A patch of exposed phenylalanines bordered by glutamates and lysines sets a binder two tasks at once: it must cover the greasy rings, and it must offer polar partners to the charged groups it shields from water. An antibody Fv faced such a site, largely helical, on a C_GCAxxG_C_C family protein from the Terrabacteria group. All structures and binding outcomes here were computed, and none was measured in an experiment.

Target sequence: MSVQKAKDNYLGKNKRRLNCAQSILDSFREKFNIDEATFNKFSRFGGGGAPNGVCGAYYAAKYILEKTDPEKSKELDVFFIEAAKSLNCKEIRGLKTLSCLGCVEKASQFINNFCF

Starting Fv, numbered sequentially along each chain: VH: QVQLTESGPGLVAPSQSLSITCTVSGFELKKSDLHWVRQPPGKGLEWLVVINPKGGTNYNSALKSRLSISKDNSKSQVFLKMNSLQTDDTAMYYCARSSDIPYWGQGTTLTVSS VL: DIELTQSPATLSVTPGDSVSLSCRASQSVDNFLHWYQQKSHESPRLLIKYVSSLQSGIPSRFSGSGSGTDFTLSINSVETEDFGMYFCQQVQQRTLTFGGGTKLEIK

The predicted pose of the binder on its target:
Amino acid sequence: MSVQKAKDNYLGKNKRRLNCAQSILDSFREKFNIDEATFNKFSRFGGGGAPNGVCGAYYAAKYILEKTDPEKSKELDVFFIEAAKSLNCKEIRGLKTLSCLGCVEKASQFINNFCF
Amino acid sequence: QVQLTESGPGLVAPSQSLSITCTVSGFELKKSDLHWVRQPPGKGLEWLVVINPKGGTNYNSALKSRLSISKDNSKSQVFLKMNSLQTDDTAMYYCARSSDIPYWGQGTTLTVSS
Amino acid sequence: DIELTQSPATLSVTPGDSVSLSCRASQSVDNFLHWYQQKSHESPRLLIKYVSSLQSGIPSRFSGSGSGTDFTLSINSVETEDFGMYFCQQVQQRTLTFGGGTKLEIK
């Protein structure tokens, strides 16, 4: 199940630990034809390293959706803000509304439920 | 302005087939999910089917053997067909867009009666 | 399919009362739950997406809460325009379902 694979990627259960952004991309890699160069590029987007300081899991999900279903990209914002109360990584961590693993879970849930 | 307009036969005899059309304007059908939902008189809402931008479909499990949905993006039309109608298929039938700004048609009444 | 059970079936109140409408899912829908309002002779109107996200143009006296299997729509200080039917809808599964509805009526 793609949601569990994303969580296991973040927890290091699938050979090596991935950051929140790569955890999302790897779980959906085959279905969305994500190449190695793109996957490696996302290594820098964990821990608040994504553009504008947004959550890396959110950023990866946004990247996937903007390629395949732009209307669902707008829906992701509503869904993720409901769950995490912000898109900004620093704010999410300060609010403690959702863990980093929780962000990976919510982002992967959205892709899995609306893109398939 | 976004509009959805349902049109159908109104009255159909039992065992016959329903064909209803949703005509949309103010948005591109090729970019939106489109649903059919029905409501029997005095009862609740029953989701029937969705067709997504890529033409993929999901049907109500109890009704899927009798339902089919298709669309023509160039004519901005979505089509619902339902076979083997019975009197309990009497309902208001709505089409609805479920993107970031949801819109519902005003519905078209189907009465199944001899 | 996921069954949604709404309670009570009918809720009779006086304008100015505050009320809570319940929606219970037969299995977890996470936060993939929406609320609709339907007034007499009208099409349904979306009130809330994803448990608590209020749609544009919906009065702030409406709010939603819950997660998993238990969800609540709250109306603080009911107004006469609020009477009608309320439906929850789950969008967690690819086969969508509505609850049976709660009728909010004047006492």
């Amino acid at each position: 199940m793609s949601v569990q694979k994303a969580k296991d990627n973040y927890l290091g259960k699938n050979k090596r630990r991935l950051n929140c952004a790569q955890s999302i991309l790897d779980s959906f890699r085959e279905k969305f034809n994500i190449d190695e160069a793109t996957f490696n590029k996302f290594s820098r987007f964990g821990g608040g390293g994504a553009p504008n300081g947004v959550c890396g899991a959110y950023y990866a999900a946004k990247y996937i959706l903007e390629k395949t279903d732009p209307e669902k990209s707008k829906e992701l914002d509503v869904f993720f803000i409901e769950a995490a109360k912000s898109l900004n990584c620093k704010e999410i961590r300060g609010l403690k509304t959702l863990s980093c693993l929780g962000c990976v879970e919510k982002a992967s849930q959205f892709i899995n439920n609306f893109c398939f | 302005q976004v509009q959805l307009t349902e049109s159908g036969p109104g009255l159909v005899a039992p065992s016959q087939s329903l064909s209803i059309t949703c005509t949309v304007s103010g948005f591109e059908l090729k970019k939106s999910d489109l649903h059919w939902v029905r409501q029997p008189p005095g009862k609740g809402l029953e989701w029937l089917v969705v067709i997504n931008p890529k033409g993929g479909t999901n049907y109500n499990s109890a009704l899927k053997s009798r339902l089919s949905i298709s669309k023509d993006n160039s004519k901005s039309q979505v089509f619902l067909k339902m076979n083997s109608l019975q009197t309990d298929d009497t309902a208001m039938y709505y089409c609805a867009r479920s993107s970031d700004i949801p819109y519902w048609g005003q519905g078209t009444t189907l009465t199944v009666s001899s | 399919d996921i069954e949604l059970t709404q309670s009570p079936a009918t809720l009779s109140v006086t304008p100015g009362d505050s009320v809570s409408l319940s929606c219970r899912a037969s299995q977890s829908v996470d936060n993939f739950l929406h609320w609709y309002q339907q007034k007499s002779h009208e099409s349904p109107r979306l009130l809330i997406k994803y448990v608590s996200s209020l749609q544009s143009g919906i009065p702030s006296r409406f709010s939603g809460s819950g997660s998993g299997t238990d969800f609540t729509l709250s109306i603080n200080s009911v107004e006469t325009e609020d009477f009608g039917m309320y439906f929850c809808q789950q969008v967690q599964q690819r086969t969508l379902t509505f609850g049976g509805g709660t009728k909010l009526e004047i006492k």

The starting Fv served as the running best. The first candidate combined heavy-chain Lys31→Asn and Ser99→Tyr. Both original residues grazed target Glu71, and the serine also brushed Glu75. The result was a far poorer predicted binder, with no reliable placement on the target. A bulky ring may not have fitted where the serine sat, although the two swaps were not tested separately.

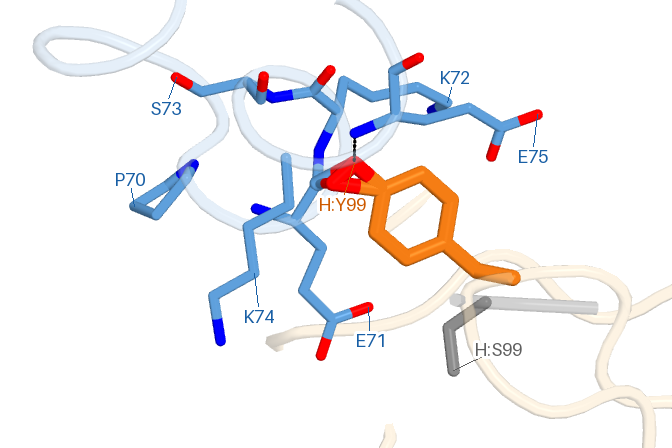
Heavy-chain Ser99→Tyr near target Glu71, Lys74 and Glu75, with the old side chain in gray, the new in orange and target residues in blue. Throughout, dashed lines are the polar contacts of just the one model drawn; the description keeps to bonds found in a majority of the models.

The second candidate carried light-chain Phe32→Ser and Lys49→Tyr. The phenylalanine had rested against target Phe79, Gln109, Phe110 and Asn113, while the lysine formed a salt bridge with target Glu75. This was a much poorer predicted binder, and its binding mode was uncertain. Losing aromatic packing, a charge pair or both could have been responsible.

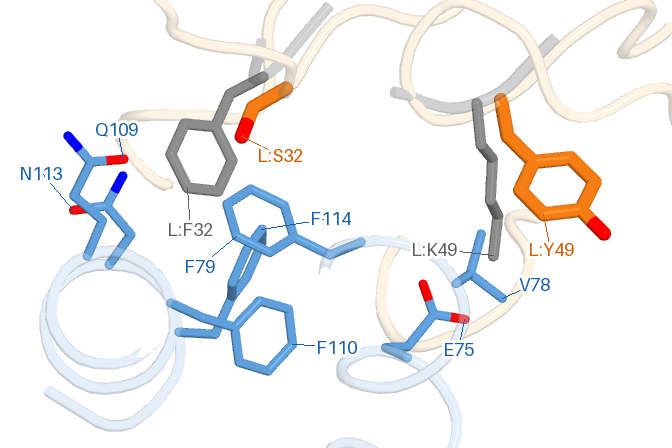
Light-chain Phe32→Ser and Lys49→Tyr, overlaid on the earlier complex, with target Glu75, Phe79 and Phe110.

Next came heavy-chain Ser32→His, replacing a hydrogen-bond partner of target Glu71, and light-chain Phe32→Gly, at the ring lying on target Phe79 and Phe110. A far poorer predicted binder emerged, with no dependable complex. Glycine probably left the aromatic patch uncovered, and histidine may have crowded a short polar contact.

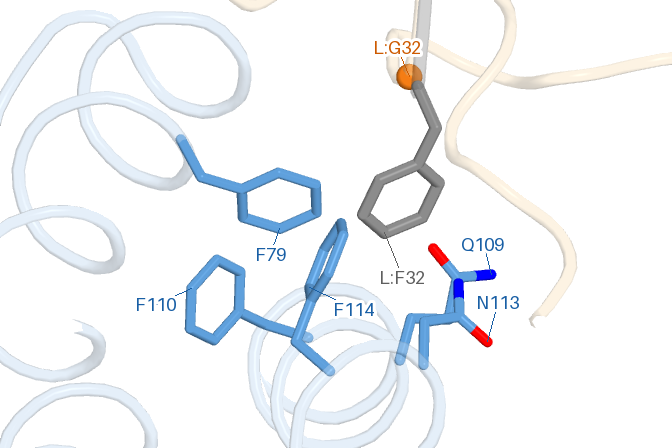
Light-chain Phe32→Gly beside target Phe79, Gln109, Phe110 and Asn113.

Light-chain Tyr50→Lys was paired with light-chain Val91→Leu. The tyrosine had hydrogen-bonded to target Glu75 and leaned on Val78, Phe79 and Phe110; the valine had no consistent partner. The pair made a far poorer predicted binder that could not be positioned with confidence. Lysine could complement a glutamate, but plausibly could not replace the broad face of a ring; the leucine's share was unknown.

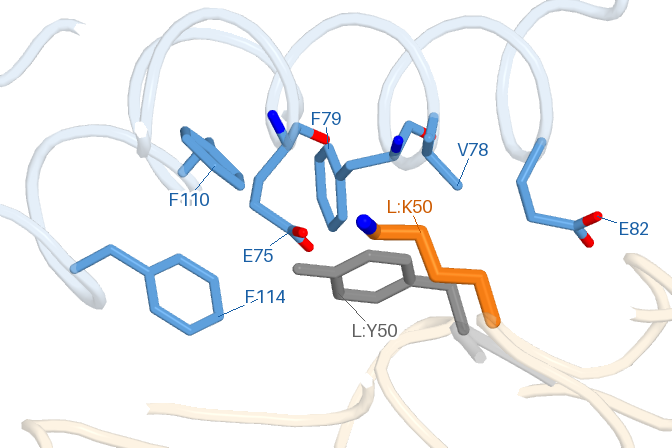
Light-chain Tyr50→Lys, superimposed on the earlier complex, among target Glu75, Val78, Phe79 and Phe110.

In the fifth candidate, light-chain Asp30→Leu changed a residue that skimmed target Lys106 and Gln109, and light-chain Val91→Ala shortened the unengaged valine. Predicted binding was essentially unchanged, so the starting Fv remained the running best. The leucine lay against target Gln109, and the alanine made a backbone hydrogen bond with target Asn113. These added contacts brought no evident net benefit.

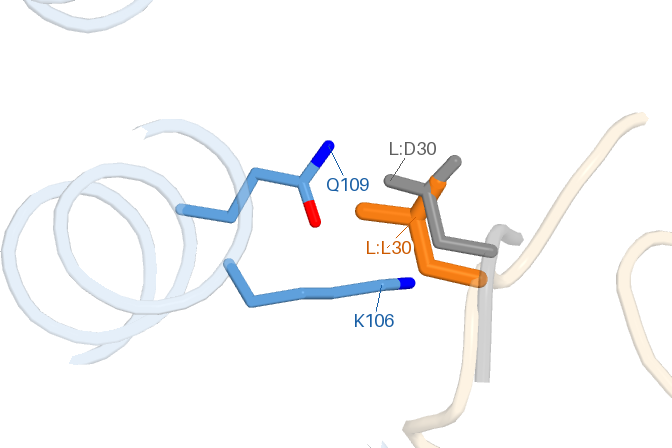
Light-chain Asp30→Leu beside target Lys106 and Gln109.

Heavy-chain Ser32→Thr and light-chain Phe32→Lys revisited the hydrogen bond to target Glu71 and the packing on target Phe79 and Phe110. This candidate was a far poorer predicted binder and lacked a trustworthy orientation. Threonine kept a hydroxyl, so suspicion fell on the missing ring, as with serine and glycine at that light-chain position, though it was never changed alone.

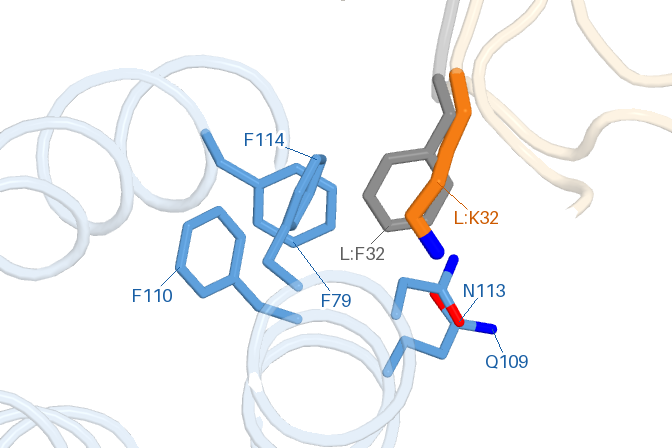
Light-chain Phe32→Lys, overlaid on the earlier complex, with target Phe79, Phe110 and Phe114.

The seventh candidate joined heavy-chain Pro53→Leu to light-chain Ser53→Ala. The proline had made no lasting contact, and the serine only brushed target Val78 and Glu82. It proved a better predicted binder and became the running best, carrying both swaps forward. The leucine reached target Asp69, while the alanine remained as peripheral as the serine. Extra packing or a less constrained loop might have helped, but neither swap could be credited alone.

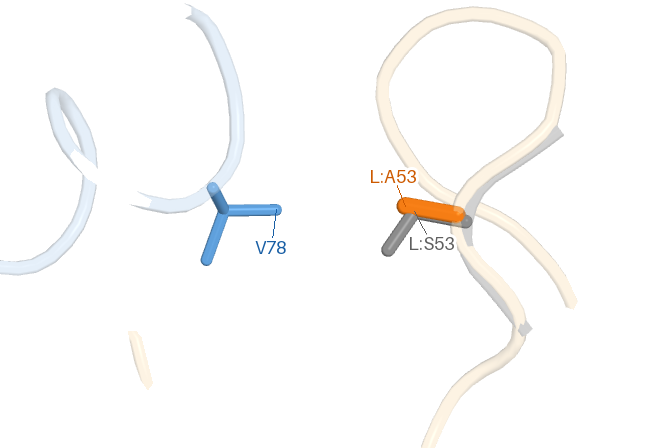
Light-chain Ser53→Ala near target Val78.

On that background, heavy-chain Asn52→Leu altered a residue at the fringe of target Phe116, and light-chain Asp30→Asn altered one that now rested on target Gln109. The outcome was a poorer predicted binder, and both swaps were dropped. The leucine found no stable partner, and the new asparagine merely grazed Gln109. Loosening at both edges of the interface offered a likely explanation.

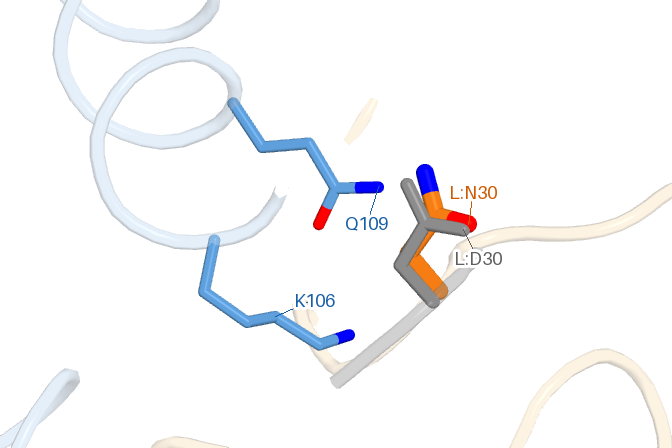
Light-chain Asp30→Asn beside target Lys106 and Gln109.

Heavy-chain Ser99→Val, at the serine skirting target Glu71 and Glu75, was then tried with light-chain Asp30→Leu, at the aspartate against target Gln109. Together they gave a far poorer predicted binder with no credible docking. The same leucine had been tolerated in the fifth candidate, albeit in another context. That suggested valine, like tyrosine before it, suited the acidic surroundings less well than a small polar serine.

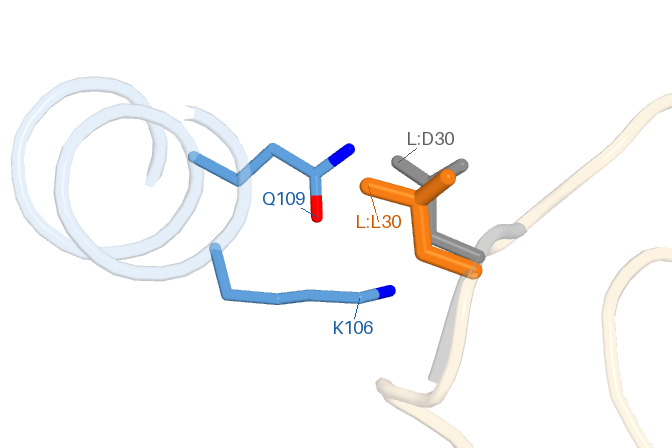
Light-chain Asp30→Leu, superimposed on the earlier complex, near target Lys106 and Gln109.

The tenth candidate contained heavy-chain Asn58→Arg and light-chain Val91→Ile. The asparagine had scarcely reached target Phe116, and the valine by now made a backbone hydrogen bond with target Asn113. This was a better predicted binder, and it took over as the running best. The arginine lay against target Phe116, joined by heavy-chain Val50 and Asn52, while the isoleucine kept the backbone bond and met target Phe114. Another backbone bond to target Asn113 passed from light-chain Gln92 to Gln93. Fuller burial of the target's terminal rings probably explained the joint gain, since arginine's long, flat-tipped side chain is well shaped to cover an aromatic face.

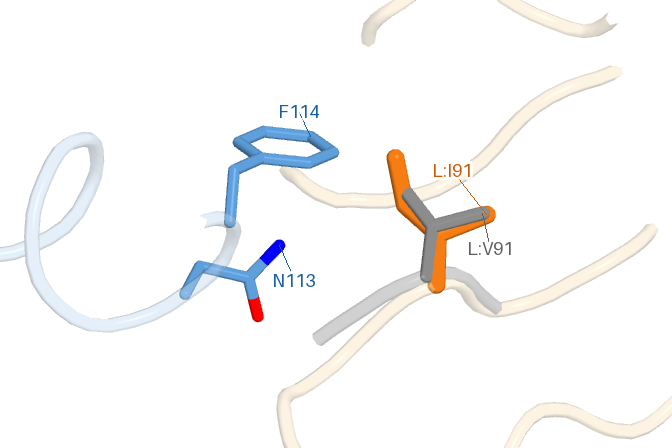
Light-chain Val91→Ile beside target Asn113 and Phe114.

Heavy-chain Arg58→Met then replaced that partner of target Phe116, while light-chain Ser52→Ile replaced a serine hydrogen-bonded to target Glu82. The candidate was a much poorer predicted binder, and its interface could not be reliably modelled. Isoleucine may have left the carboxylate unsatisfied, or methionine may have covered the ring less well.

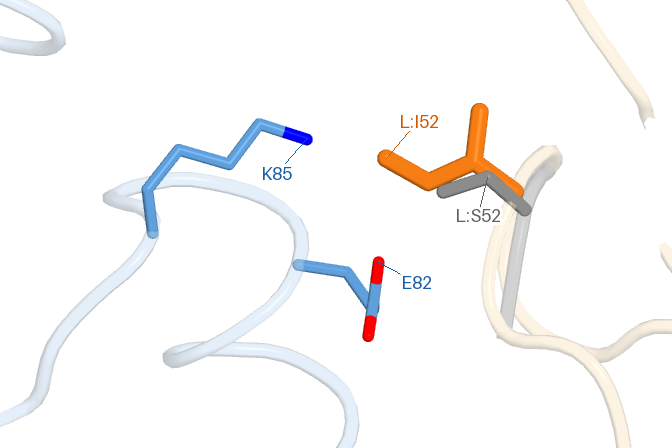
Light-chain Ser52→Ile near target Glu82 and Lys85.

The twelfth candidate introduced heavy-chain Asn52→Arg and light-chain Tyr50→Arg. The asparagine had touched target Phe116 and hydrogen-bonded to its backbone; the tyrosine had bonded to target Glu75 and covered Val78, Phe79 and Glu82. A far poorer predicted binder resulted, without a convincing complex. As with lysine earlier, positive charge seemed no substitute for the tyrosine ring, although crowding near target Phe116 was also possible.

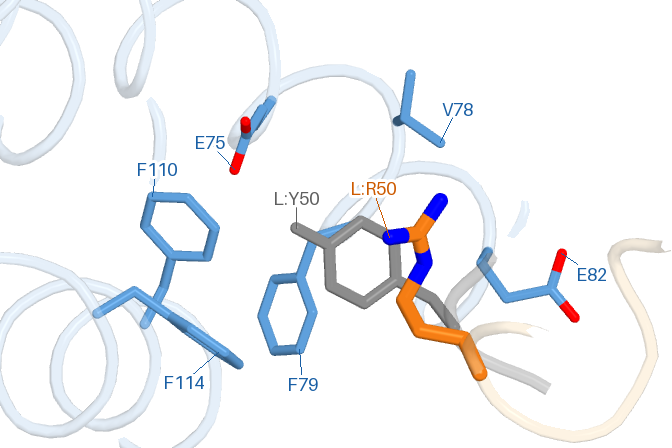
Light-chain Tyr50→Arg among target Glu75, Val78, Phe79 and Glu82.

Light-chain Asn31→Leu came next, with the light-chain reversion Ile91→Val. The asparagine had rested on target Phe79 and hydrogen-bonded to Glu82 and Lys106, and the isoleucine had engaged target Asn113 and Phe114. The two swaps yielded a better predicted binder, the new running best. Valine preserved both of the isoleucine's contacts, and the leucine settled on target Ala83. Light-chain Asp30 traded its packing on target Gln109 for a salt bridge with Lys106, while light-chain Phe32 lost touch with target Phe110. The new nonpolar contact and charge pair may have outweighed the losses, though the reversion could also have contributed.

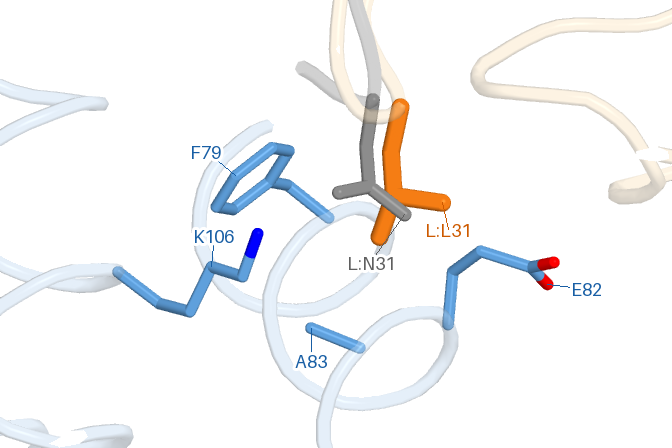
Light-chain Asn31→Leu beside target Phe79, Glu82, Ala83 and Lys106.

Heavy-chain Lys31→Ser and Gly56→Leu changed residues in glancing contact with target Glu71 and Phe116, respectively. The candidate was a comparable predicted binder and was not adopted. The serine stayed at the margin of target Asp69 and Glu71, and the leucine pressed against target Phe116. That ring perhaps had enough cover already.

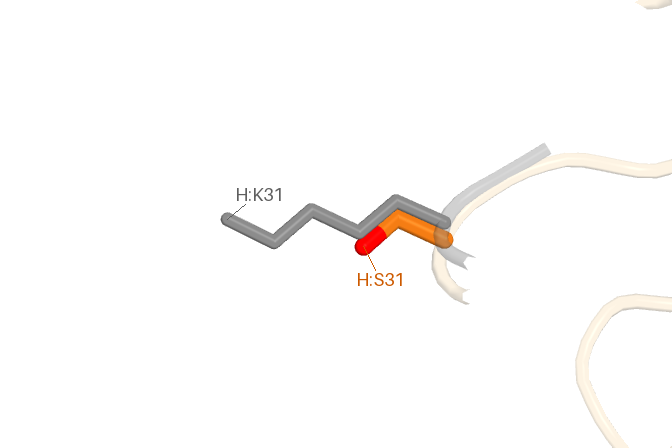
Heavy-chain Lys31→Ser, with no target residue near enough to be shown.

Another candidate combined heavy-chain Asn52→Leu and Arg97→Asn. The original asparagine lay against target Phe116, and the arginine formed a salt bridge with target Glu71. It was a far poorer predicted binder, with no secure placement, and was discarded. Loss of the salt bridge was a plausible cause, but the same leucine had also appeared in the poorer eighth candidate.

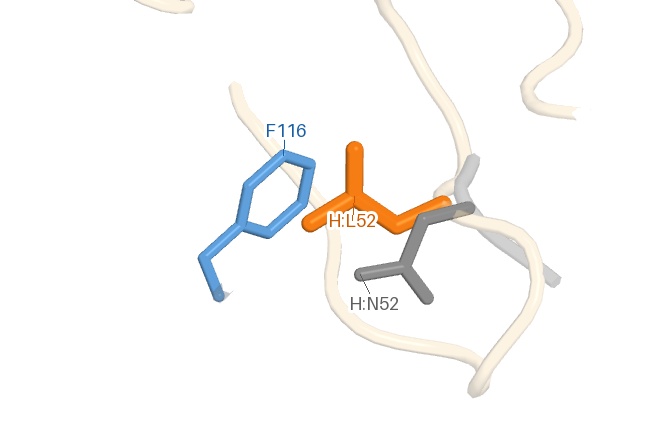
Heavy-chain Asn52→Leu, overlaid on the earlier complex, beside target Phe116.

The thirteenth candidate was therefore the best overall, and a far better predicted binder than the starting Fv. It retained heavy-chain Pro53→Leu and Asn58→Arg, together with light-chain Asn31→Leu and Ser53→Ala. Its interface was modelled with confidence, although heavy-chain Asp33 and Asp100 sat close to the like charges of target Asp69 and Glu75, respectively.

Final Fv: VH: QVQLTESGPGLVAPSQSLSITCTVSGFELKKSDLHWVRQPPGKGLEWLVVINLKGGTRYNSALKSRLSISKDNSKSQVFLKMNSLQTDDTAMYYCARSSDIPYWGQGTTLTVSS VL: DIELTQSPATLSVTPGDSVSLSCRASQSVDLFLHWYQQKSHESPRLLIKYVSALQSGIPSRFSGSGSGTDFTLSINSVETEDFGMYFCQQVQQRTLTFGGGTKLEIK

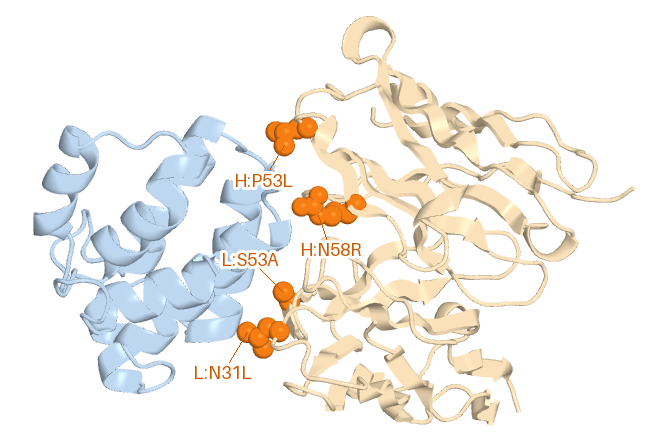
The whole final complex, with the target in pale blue, the Fv in pale orange and side chains that differ from the start as orange spheres.

Against this target, the predictions favored an aromatic center: light-chain Phe32 and Tyr50 over target Phe79 and Phe114, with valine or isoleucine at light-chain position 91. They also favored packing at the edges, with heavy-chain Val50, Asn52 and Arg58 around target Phe116, heavy-chain Leu53 against target Asp69, and light-chain Leu31 against target Ala83.

Around that center, the favored design matched the target's charges. Target Glu71 paired with heavy-chain Ser32 and Arg97, Glu75 with light-chain Lys49 and Tyr50, and Glu82 with light-chain Ser52. Target Lys72, Lys74 and Lys106 met heavy-chain Asp33, heavy-chain Asp100 and light-chain Asp30, respectively. Because swaps came in pairs, individual requirements remained inferences, but the predictions argued against removing either central ring, giving up the salt bridges to target Glu71 and Glu75, or putting bulkier side chains in place of heavy-chain Asn52, heavy-chain Ser99 or light-chain Ser52.